# Side-chain replacements in a nanobody modelled against a DUF6894 protein

The target is a DUF6894 family protein from Aureimonas altamirensis.

Target sequence: MPLYFFHVAGAVTINDDVGTVLADDHAACLTLVQSTAEVVKDAGDKFCPSAEVRASVVDRDGHSLMQLKLTLMPQRSAPSRR

Starting nanobody, numbered sequentially along the chain: QVQLQESGGGLVQAGGSLRLSCAASGSIFYIVEMGWYRQAPGKEREFVATISSSGSTDYADSVKGRFTISRDNAKNTVYLQMNSLKPEDTAVYYCAVEALTFGPGGPRHDYWGQGTQVTVSS

This is the structural model for those sequences.
């Protein structure tokens, strides 16, 4: 079973130097999605009023398999002053 | 999985101080919360203190003002500074960690250490 490493950058920083053995790339994808959601839930205060998080999964050879990007962007313009 | 190793326990005179440490190791993605619990002989395990990922703390009423919890996220380590110790503080102190890991039953799990003995003599 392949070894995978999970990293998060942006509003939250996580560097995985241990790795996790998972069944396949599909399991790694699900793990990336589920674990990133839990981090966002726990660290929600760090996202307002704007933030970006980039979560990635990498194999043992250093090849990036996929990245999940989450962006919170304010849509409301600041009031004008003249 | 995750292993927790407590240290810093021992025998101390009443009014004295001890600092407990607990280092978490293993397949840890993210630590949500770390804390300390204690169990005196013949009693149920009781809450002592917790610290969240944001640094928010909570304490049992019996230790407020005497105990301080802190964490070092770079080392995955939680500390308990225990001052003004009383004989009533005598117990086995357990480290507890809520962490995100990659295993059966989903990503969020609770882990416990094996405990370290604290004995406060009169």
């Amino acid at each position: 079973m392949p070894l995978y490493f999970f990293h998060v950058a942006g509003a939250v920083t996580i560097n995985d130097d241990v790795g996790t053995v998972l069944a396949d790339d599909h399991a790694a994808c699900l793990t990336l999605v589920q674990s990133t959601a839990e981090v966002v839930k726990d660290a929600g205060d760090k996202f307002c009023p704007s933030a970006e998080v980039r979560a990635s999964v990498v194999d043992r050879d250093g090849h990036s398999l996929m990245q999940l990007k989450l962006t919170l962007m304010p849509q409301r313009s600041a009031p004008s002053r003249r | 999985q995750v292993q927790l190793q407590e240290s810093g326990g021992g025998l101390v005179q009443a009014g004295g101080s001890l600092r407990l440490s607990c280092a978490a190791s293993g397949s840890i993605f993210y630590i949500v919360e770390m804390g300390w619990y204690r169990q005196a002989p013949g009693k149920e395990r009781e809450f002592v203190a917790t610290i969240s990922s944001s640094g928010s703390t909570d304490y049992a009423d019996s230790v407020k003002g005497r105990f301080t919890i802190s964490r070092d996220n770079a080392k995955n380590t939680v500390y308990l500074q225990m001052n003004s110790l009383k004989p009533e503080d005598t117990a086995v102190y357990y480290c507890a960690v809520e962490a995100l890991t990659f295993g059966p039953g989903g990503p969020r799990h609770d882990y416990w250490g094996q405990g370290t003995q604290v004995t406060v003599s009169s």

All structures and effects on binding described here come from computation, and none has been measured.

## 1. Positions 29, 102 and 103

With the starting nanobody as the reference, what follows from F29->Y/F102->P/G103->S?

Predicted affinity increases, and this variant becomes the reference. In CDR1, F29 lay against target F6, V8, I14, S35 and V39. Tyrosine keeps F6 and I14, reaches D16 and hydrogen-bonds to the backbone of F6.

In CDR3, F102 touched target F6, T20 and T31. Proline stays against F6 and makes a backbone hydrogen bond to T20, while S103 only grazes the target. Binder P104 now meets target L22, and binder P107 meets S35 and E38, although binder Y30 loses V39. The new hydrogen bonds may help, but this comparison cannot divide the credit among the replacements.

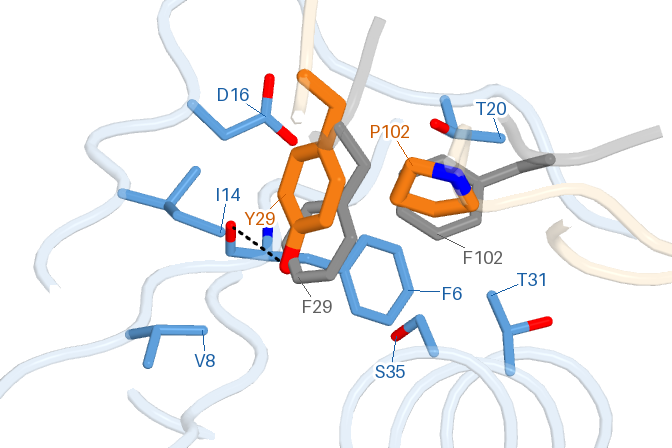
F29->Y and F102->P near target F6, I14, D16 and T20, with old side chains in gray, new ones in orange and target residues in blue. Each close-up shows one of several predicted models, with close polar atoms joined by dashes; the description keeps to bonds found in a majority of the models.

## 2. Position 29

How does the nanobody respond to Y29->E?

A large predicted loss results, and the variant has no reliable modelled placement. Glutamate removes the ring that rested on target F6 and I14 and would bring a negative charge near target D16. Losing that aromatic fit is a likely cause.

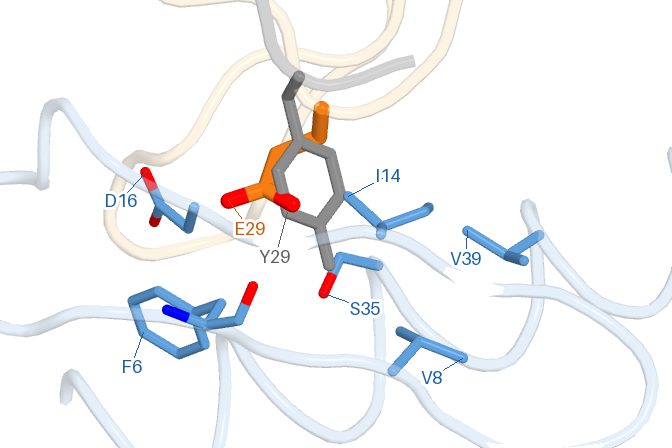
Y29->E laid onto the earlier design's pose, near target F6, I14 and D16.

## 3. Positions 27, 32 and 109

What is the effect of S27->R/V32->I/H109->K?

The combination is computed to be unfavorable. In the reference, binder S27 brushes target V18, V32 rests against target D42, and H109 has no consistent partner. The variant's position on the target is uncertain, so contacts neither explain the decline nor single out a replacement.

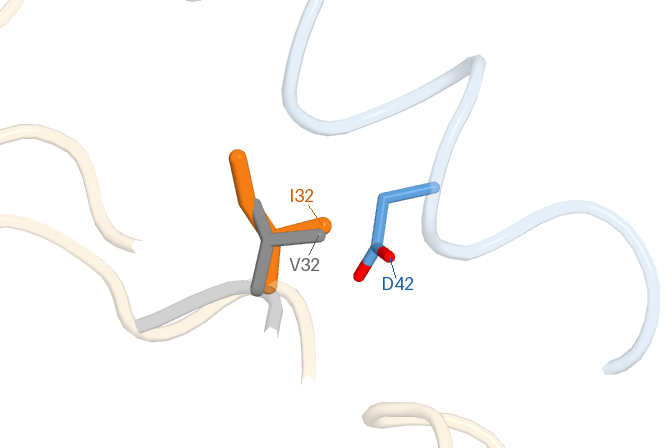
V32->I beside target D42.

## 4. Positions 30, 103 and 108

How does Y30->L/S103->V/R108->H compare with the reference?

Predicted affinity is much lower, with no dependable model of the complex. Binder Y30 touched target I14 and hydrogen-bonded to D42, while binder R108 formed a salt bridge with target E38. Leucine's side chain cannot hydrogen-bond, and histidine is shorter than arginine and usually uncharged. Either could matter, and a role for V103 cannot be excluded.

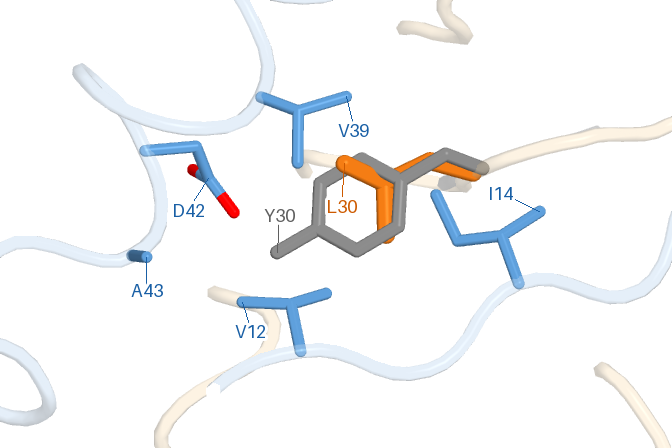
Y30->L laid onto the earlier design's pose, near target I14, V39 and D42.

## 5. Position 29

What happens with Y29->K?

This replacement is predicted to be severely damaging, and the binding arrangement becomes unclear. Lysine could in principle pair with target D16, but its flexible chain lacks the flat face that tyrosine presents to target F6 and I14. Since both charges fare badly here, the missing ring is a better explanation than charge repulsion.

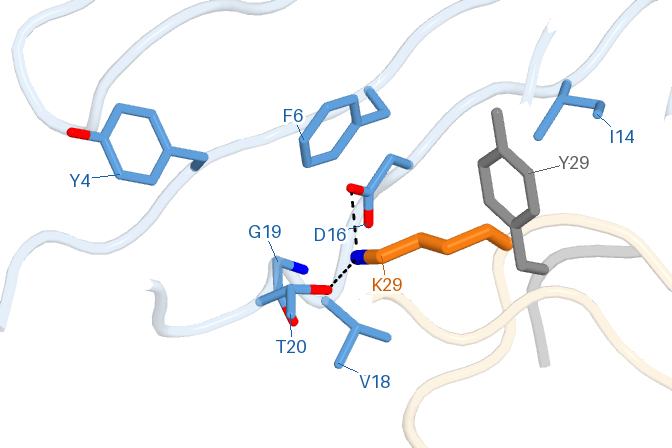
Y29->K near target F6, I14 and D16.

## 6. Position 100

What does L100->I do in CDR3?

It brings a large predicted gain, and the variant becomes the reference. Leucine lay against E38 and V39 on the target helix. Isoleucine keeps both and adds S35, while binder Y30 regains target V39. The two side chains are equal in size and similarly hydrophobic, so shape is the probable explanation: branching nearer the backbone seems to suit this stretch of helix.

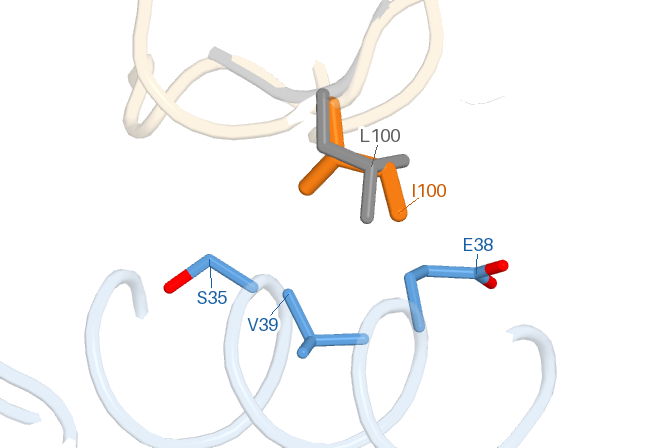
L100->I beside target S35, E38 and V39.

## 7. Positions 32, 103 and 107

How does V32->H/S103->Q/P107->H fare?

Predicted affinity decreases sharply, and no trustworthy pose emerges. Binder V32 sat against target D42, S103 skimmed target T20 and T31, and P107 lay along target Q34, S35 and E38. Each replacement is larger, and histidine at 107 also removes proline's restraint on the backbone. Crowding or a looser loop could be responsible.

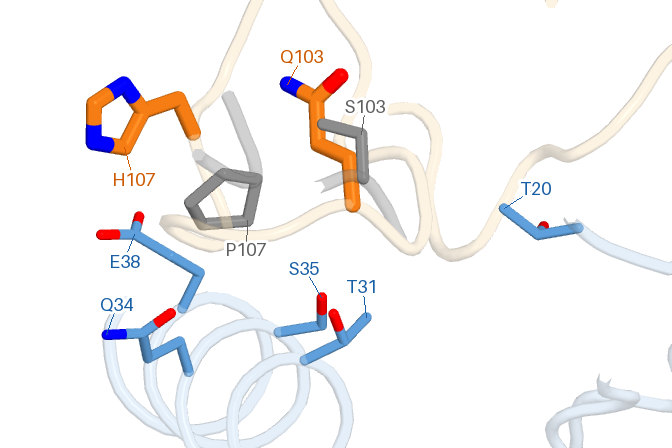
P107->H and S103->Q near target T20, T31, Q34, S35 and E38.

## 8. Position 33

What comes of E33->D?

The replacement is predicted to be tolerated, with essentially no change, and the reference stays as it is. Neither glutamate nor aspartate makes a lasting contact with the target. Shortening the side chain while keeping its charge apparently leaves the interface undisturbed.

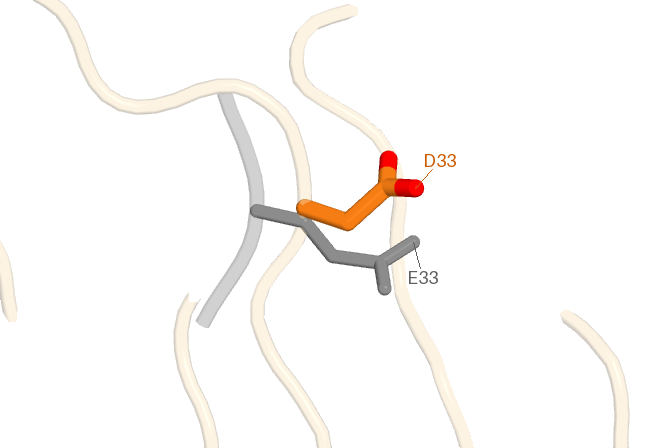
E33->D, with no target residue close enough to be drawn.

## 9. Positions 29, 100 and 102

What is the result of Y29->W/I100->Q/P102->N?

The set is computed to be highly unfavorable, leaving the nanobody's placement in doubt. Tryptophan is bulkier than the tyrosine beside target F6 and lacks its hydroxyl. Glutamine puts a polar group where isoleucine met target V39, and asparagine replaces the rigid proline next to target F6 and T20. Any of these could contribute.

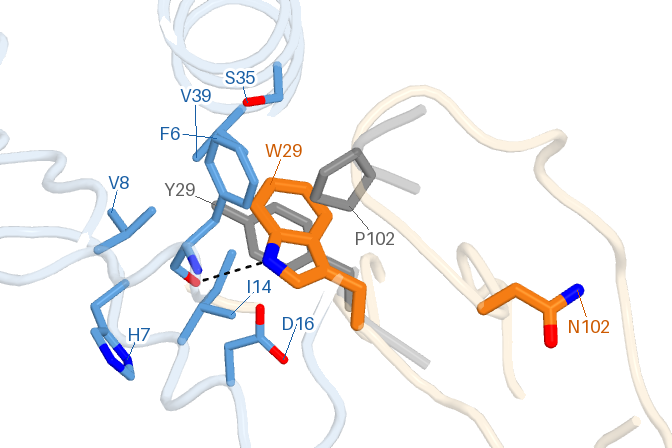
Y29->W and P102->N near target F6, I14, D16 and V39.

## 10. Position 30

What follows from Y30->V?

Predicted affinity falls steeply, and the model cannot settle on a bound arrangement. Tyrosine lay across target I14, V39 and D42 and hydrogen-bonded to D42. Valine is hydrophobic but much shorter and has no polar group, so it probably cannot reproduce either the reach or the bond.

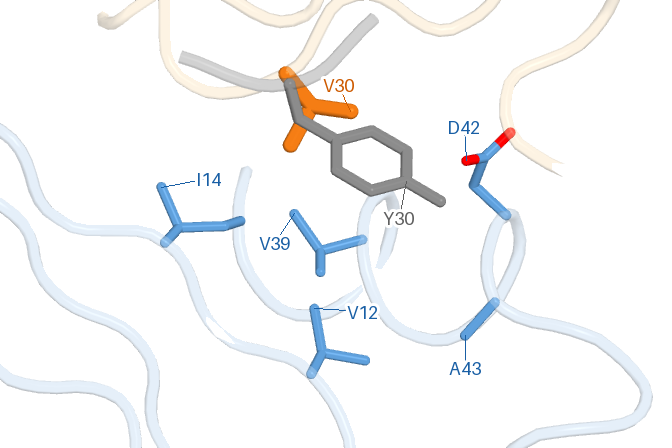
Y30->V near target I14, V39 and D42.

## 11. Positions 30, 103 and 104

How does the nanobody respond to Y30->F/S103->N/P104->F?

The outcome is a large predicted loss without a credible pose. Phenylalanine at 30 keeps the ring but cannot donate a side-chain hydrogen bond to target D42. In CDR3, the lightly engaged S103 grows larger, and the proline touching target L22 gives way to a bulky aromatic. This variant alone cannot separate those effects.

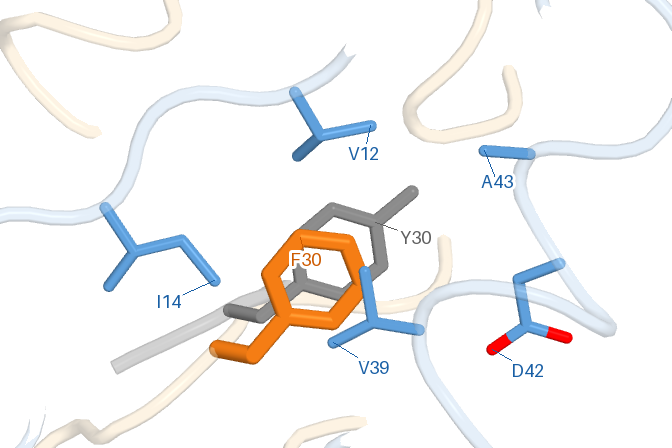
Y30->F near target I14, V39 and D42.

## 12. Positions 29, 30 and 107

What is the effect of Y29->R/Y30->A/P107->R?

Together they are predicted to be very damaging, and the complex is poorly defined. Both CDR1 tyrosines disappear, along with the rings that covered target F6, I14 and V39 and the hydroxyls available for hydrogen bonding. The proline against the target helix goes too. The arginines might have paired with target D16 or E38, but nothing suggests that they compensate.

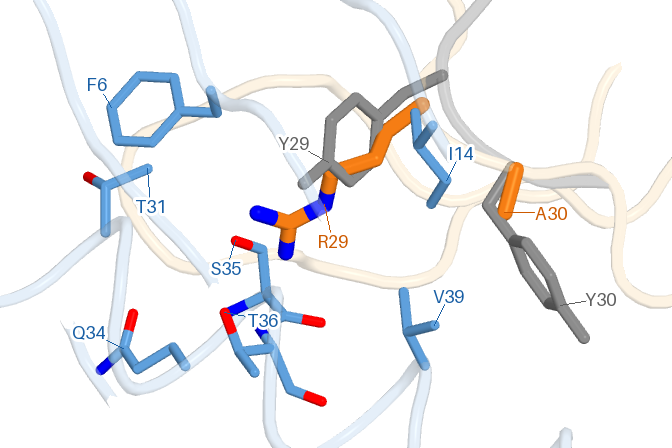
Y29->R and Y30->A laid onto the earlier design's pose, near target F6, I14, S35 and V39.

## 13. Positions 30, 103 and 108

How does Y30->A/S103->V/R108->S compare with the reference?

Predicted affinity is far lower, and no binding geometry can be trusted. Alanine cannot bridge target I14 and D42 as tyrosine did. Serine at 108 avoids arginine's like-charge approach to target K41 but gives up the salt bridge with E38. Losing partners for both acidic residues is a plausible cause, with the part played by V103 unknown.

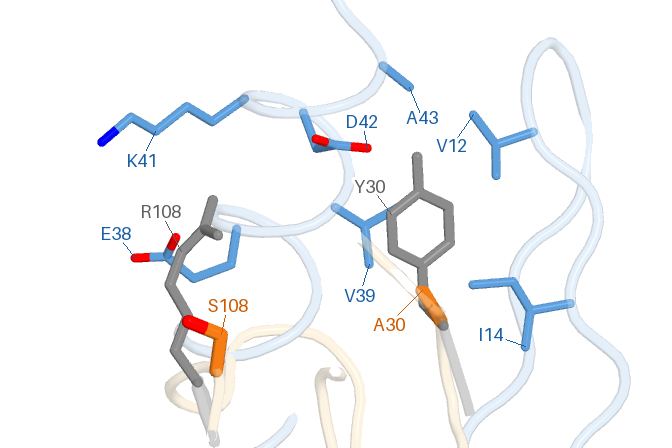
Y30->A and R108->S laid onto the earlier design's pose, near target I14, E38, K41 and D42.

## 14. Positions 29, 102 and 108

What happens with Y29->V/P102->G/R108->K?

This variant is computed to be strongly unfavorable, and the nanobody shifts on the target. V29 touches target F6, T20 and T31, abandoning tyrosine's contacts with I14 and D16 and its hydrogen bond to F6. G102 loses proline's hold on target F6 and T20 and only brushes L22 and T31. K108 preserves the salt bridge with target E38.

Elsewhere, binder V32, I100 and P104 lose target D42, V39 and L22, respectively. Binder Y30 and V32 pick up E38, and I100 picks up Q34. The smaller residues at 29 and 102 may let the loops slide, and keeping the salt bridge does not prevent the move.

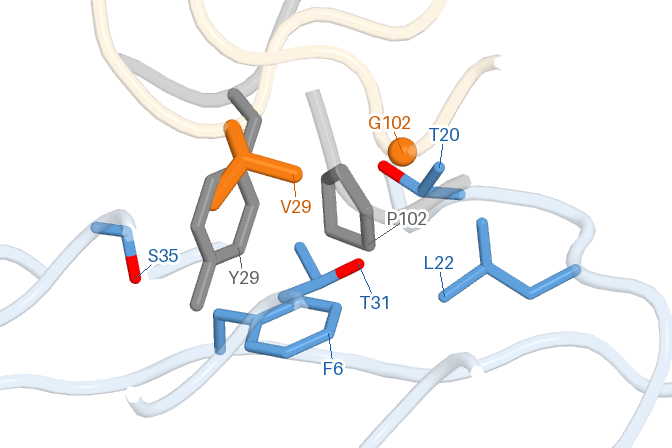
Y29->V and P102->G near target F6, T20, L22 and T31, with the old binder laid onto the new pose.

## 15. Position 30

What does Y30->F do on its own?

Predicted affinity decreases greatly, and the pose is no longer reliable. Only a hydroxyl has been removed, leaving a ring that could still cover target I14 and V39. This points to the hydrogen bond with target D42 as a key interaction, consistent with the predicted losses whenever leucine, valine or alanine occupies this position.

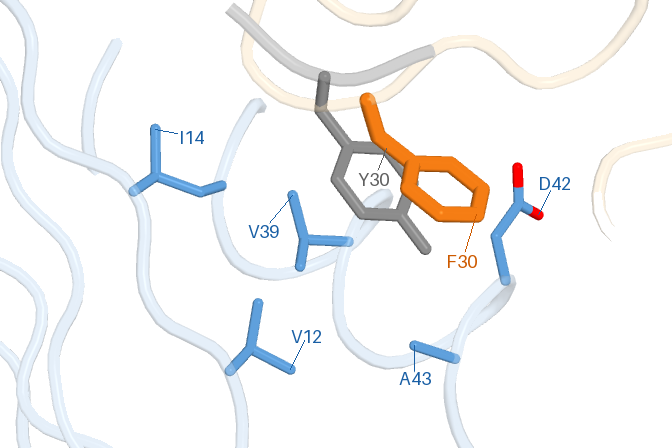
Y30->F near target V12, I14, V39, D42 and A43.

## 16. Positions 27, 32 and 33

How does S27->R/V32->I/E33->D fare?

The combination is predicted to be advantageous and becomes the reference. Where serine scarcely reached target V18, R27 lies along V18 and G19, forms a salt bridge with D16, and hydrogen-bonds to T20 and the backbone of G19. I32 keeps valine's contact with target D42, while D33 now sits near that same negative charge.

Arginine's length and polar tip appear well suited to this target loop, although no variant isolates its contribution. S27->R/V32->I also appeared in the unfavorable variant 3, which had K109, L100 and E33, so the pair's effect seems to depend on the surrounding sequence.

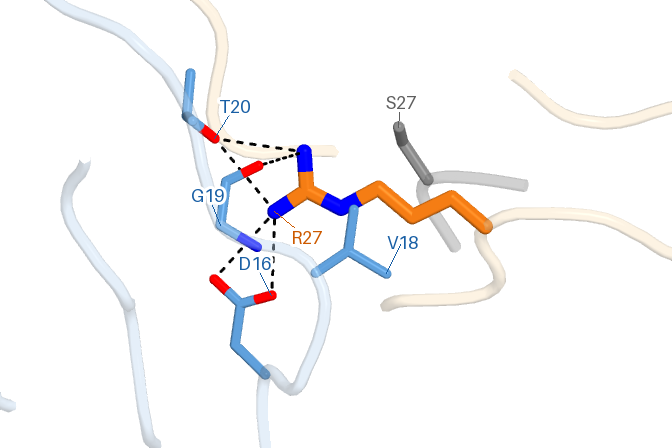
S27->R beside target D16, V18, G19 and T20.

## 17. Position 29

What is the result of Y29->F?

A predicted loss follows, so tyrosine stays. Phenylalanine still rests against target F6, I14 and D16, but the hydrogen bond to the F6 backbone is gone, and binder P102 loses target S35. The decline is milder than with glutamate or lysine, suggesting that the ring holds the pose and the hydroxyl adds to predicted affinity.

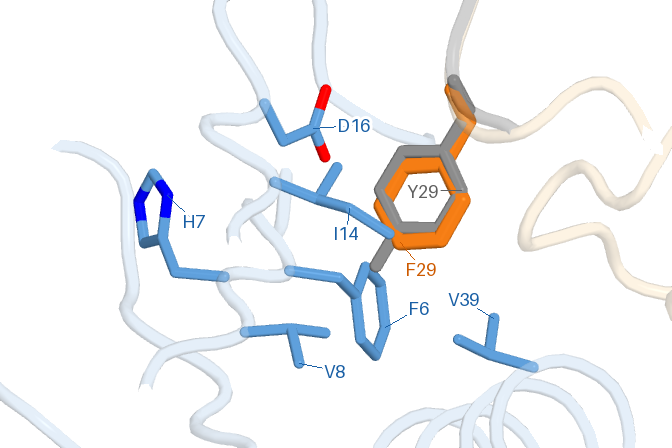
Y29->F near target F6, I14 and D16.

## What the predictions favor

The best design is variant 16, with much higher predicted affinity than the start and a confidently modelled interface. It carries S27->R/F29->Y/V32->I/E33->D/L100->I/F102->P/G103->S.

Its sequence is: QVQLQESGGGLVQAGGSLRLSCAASGRIYYIIDMGWYRQAPGKEREFVATISSSGSTDYADSVKGRFTISRDNAKNTVYLQMNSLKPEDTAVYYCAVEAITPSPGGPRHDYWGQGTQVTVSS

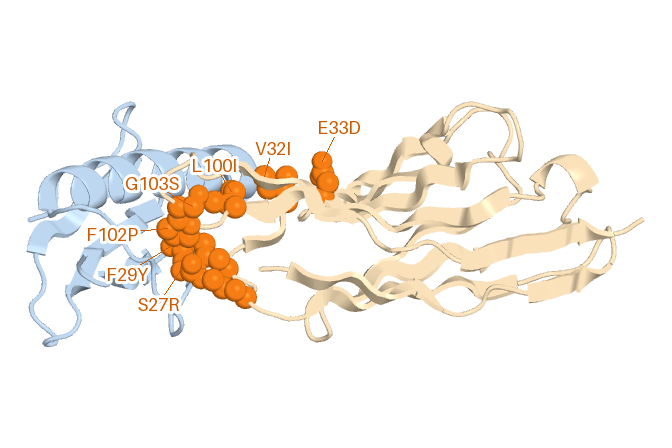
The whole final complex, with the target in pale blue, the binder in pale orange and side chains that differ from the start as orange spheres.

The predictions favor tyrosines at binder positions 29 and 30, each combining a ring with a hydrogen bond. Y29 covers target F6 and I14 and bonds to the F6 backbone. Y30 covers I14 and V39 and bonds to D42, which binder S53 in CDR2 also engages. At position 100, isoleucine is clearly preferred to leucine against target S35, E38 and V39.

Other preferences rest on combined replacements and are less certain. They include arginine at 27 for the target loop around D16, a small branched side chain at 32 beside target D42, and a positive charge at 108 for target E38. In CDR3, the best design has a small serine at 103 and prolines at 102, 104 and 107, which rest on target F6, L22 and the helix, respectively.

The predictions argue against removing either tyrosine hydroxyl, putting a charge at 29 or shrinking position 30. They also suggest caution in replacing the CDR3 prolines, since every variant that did so, always alongside other changes, showed a large predicted loss.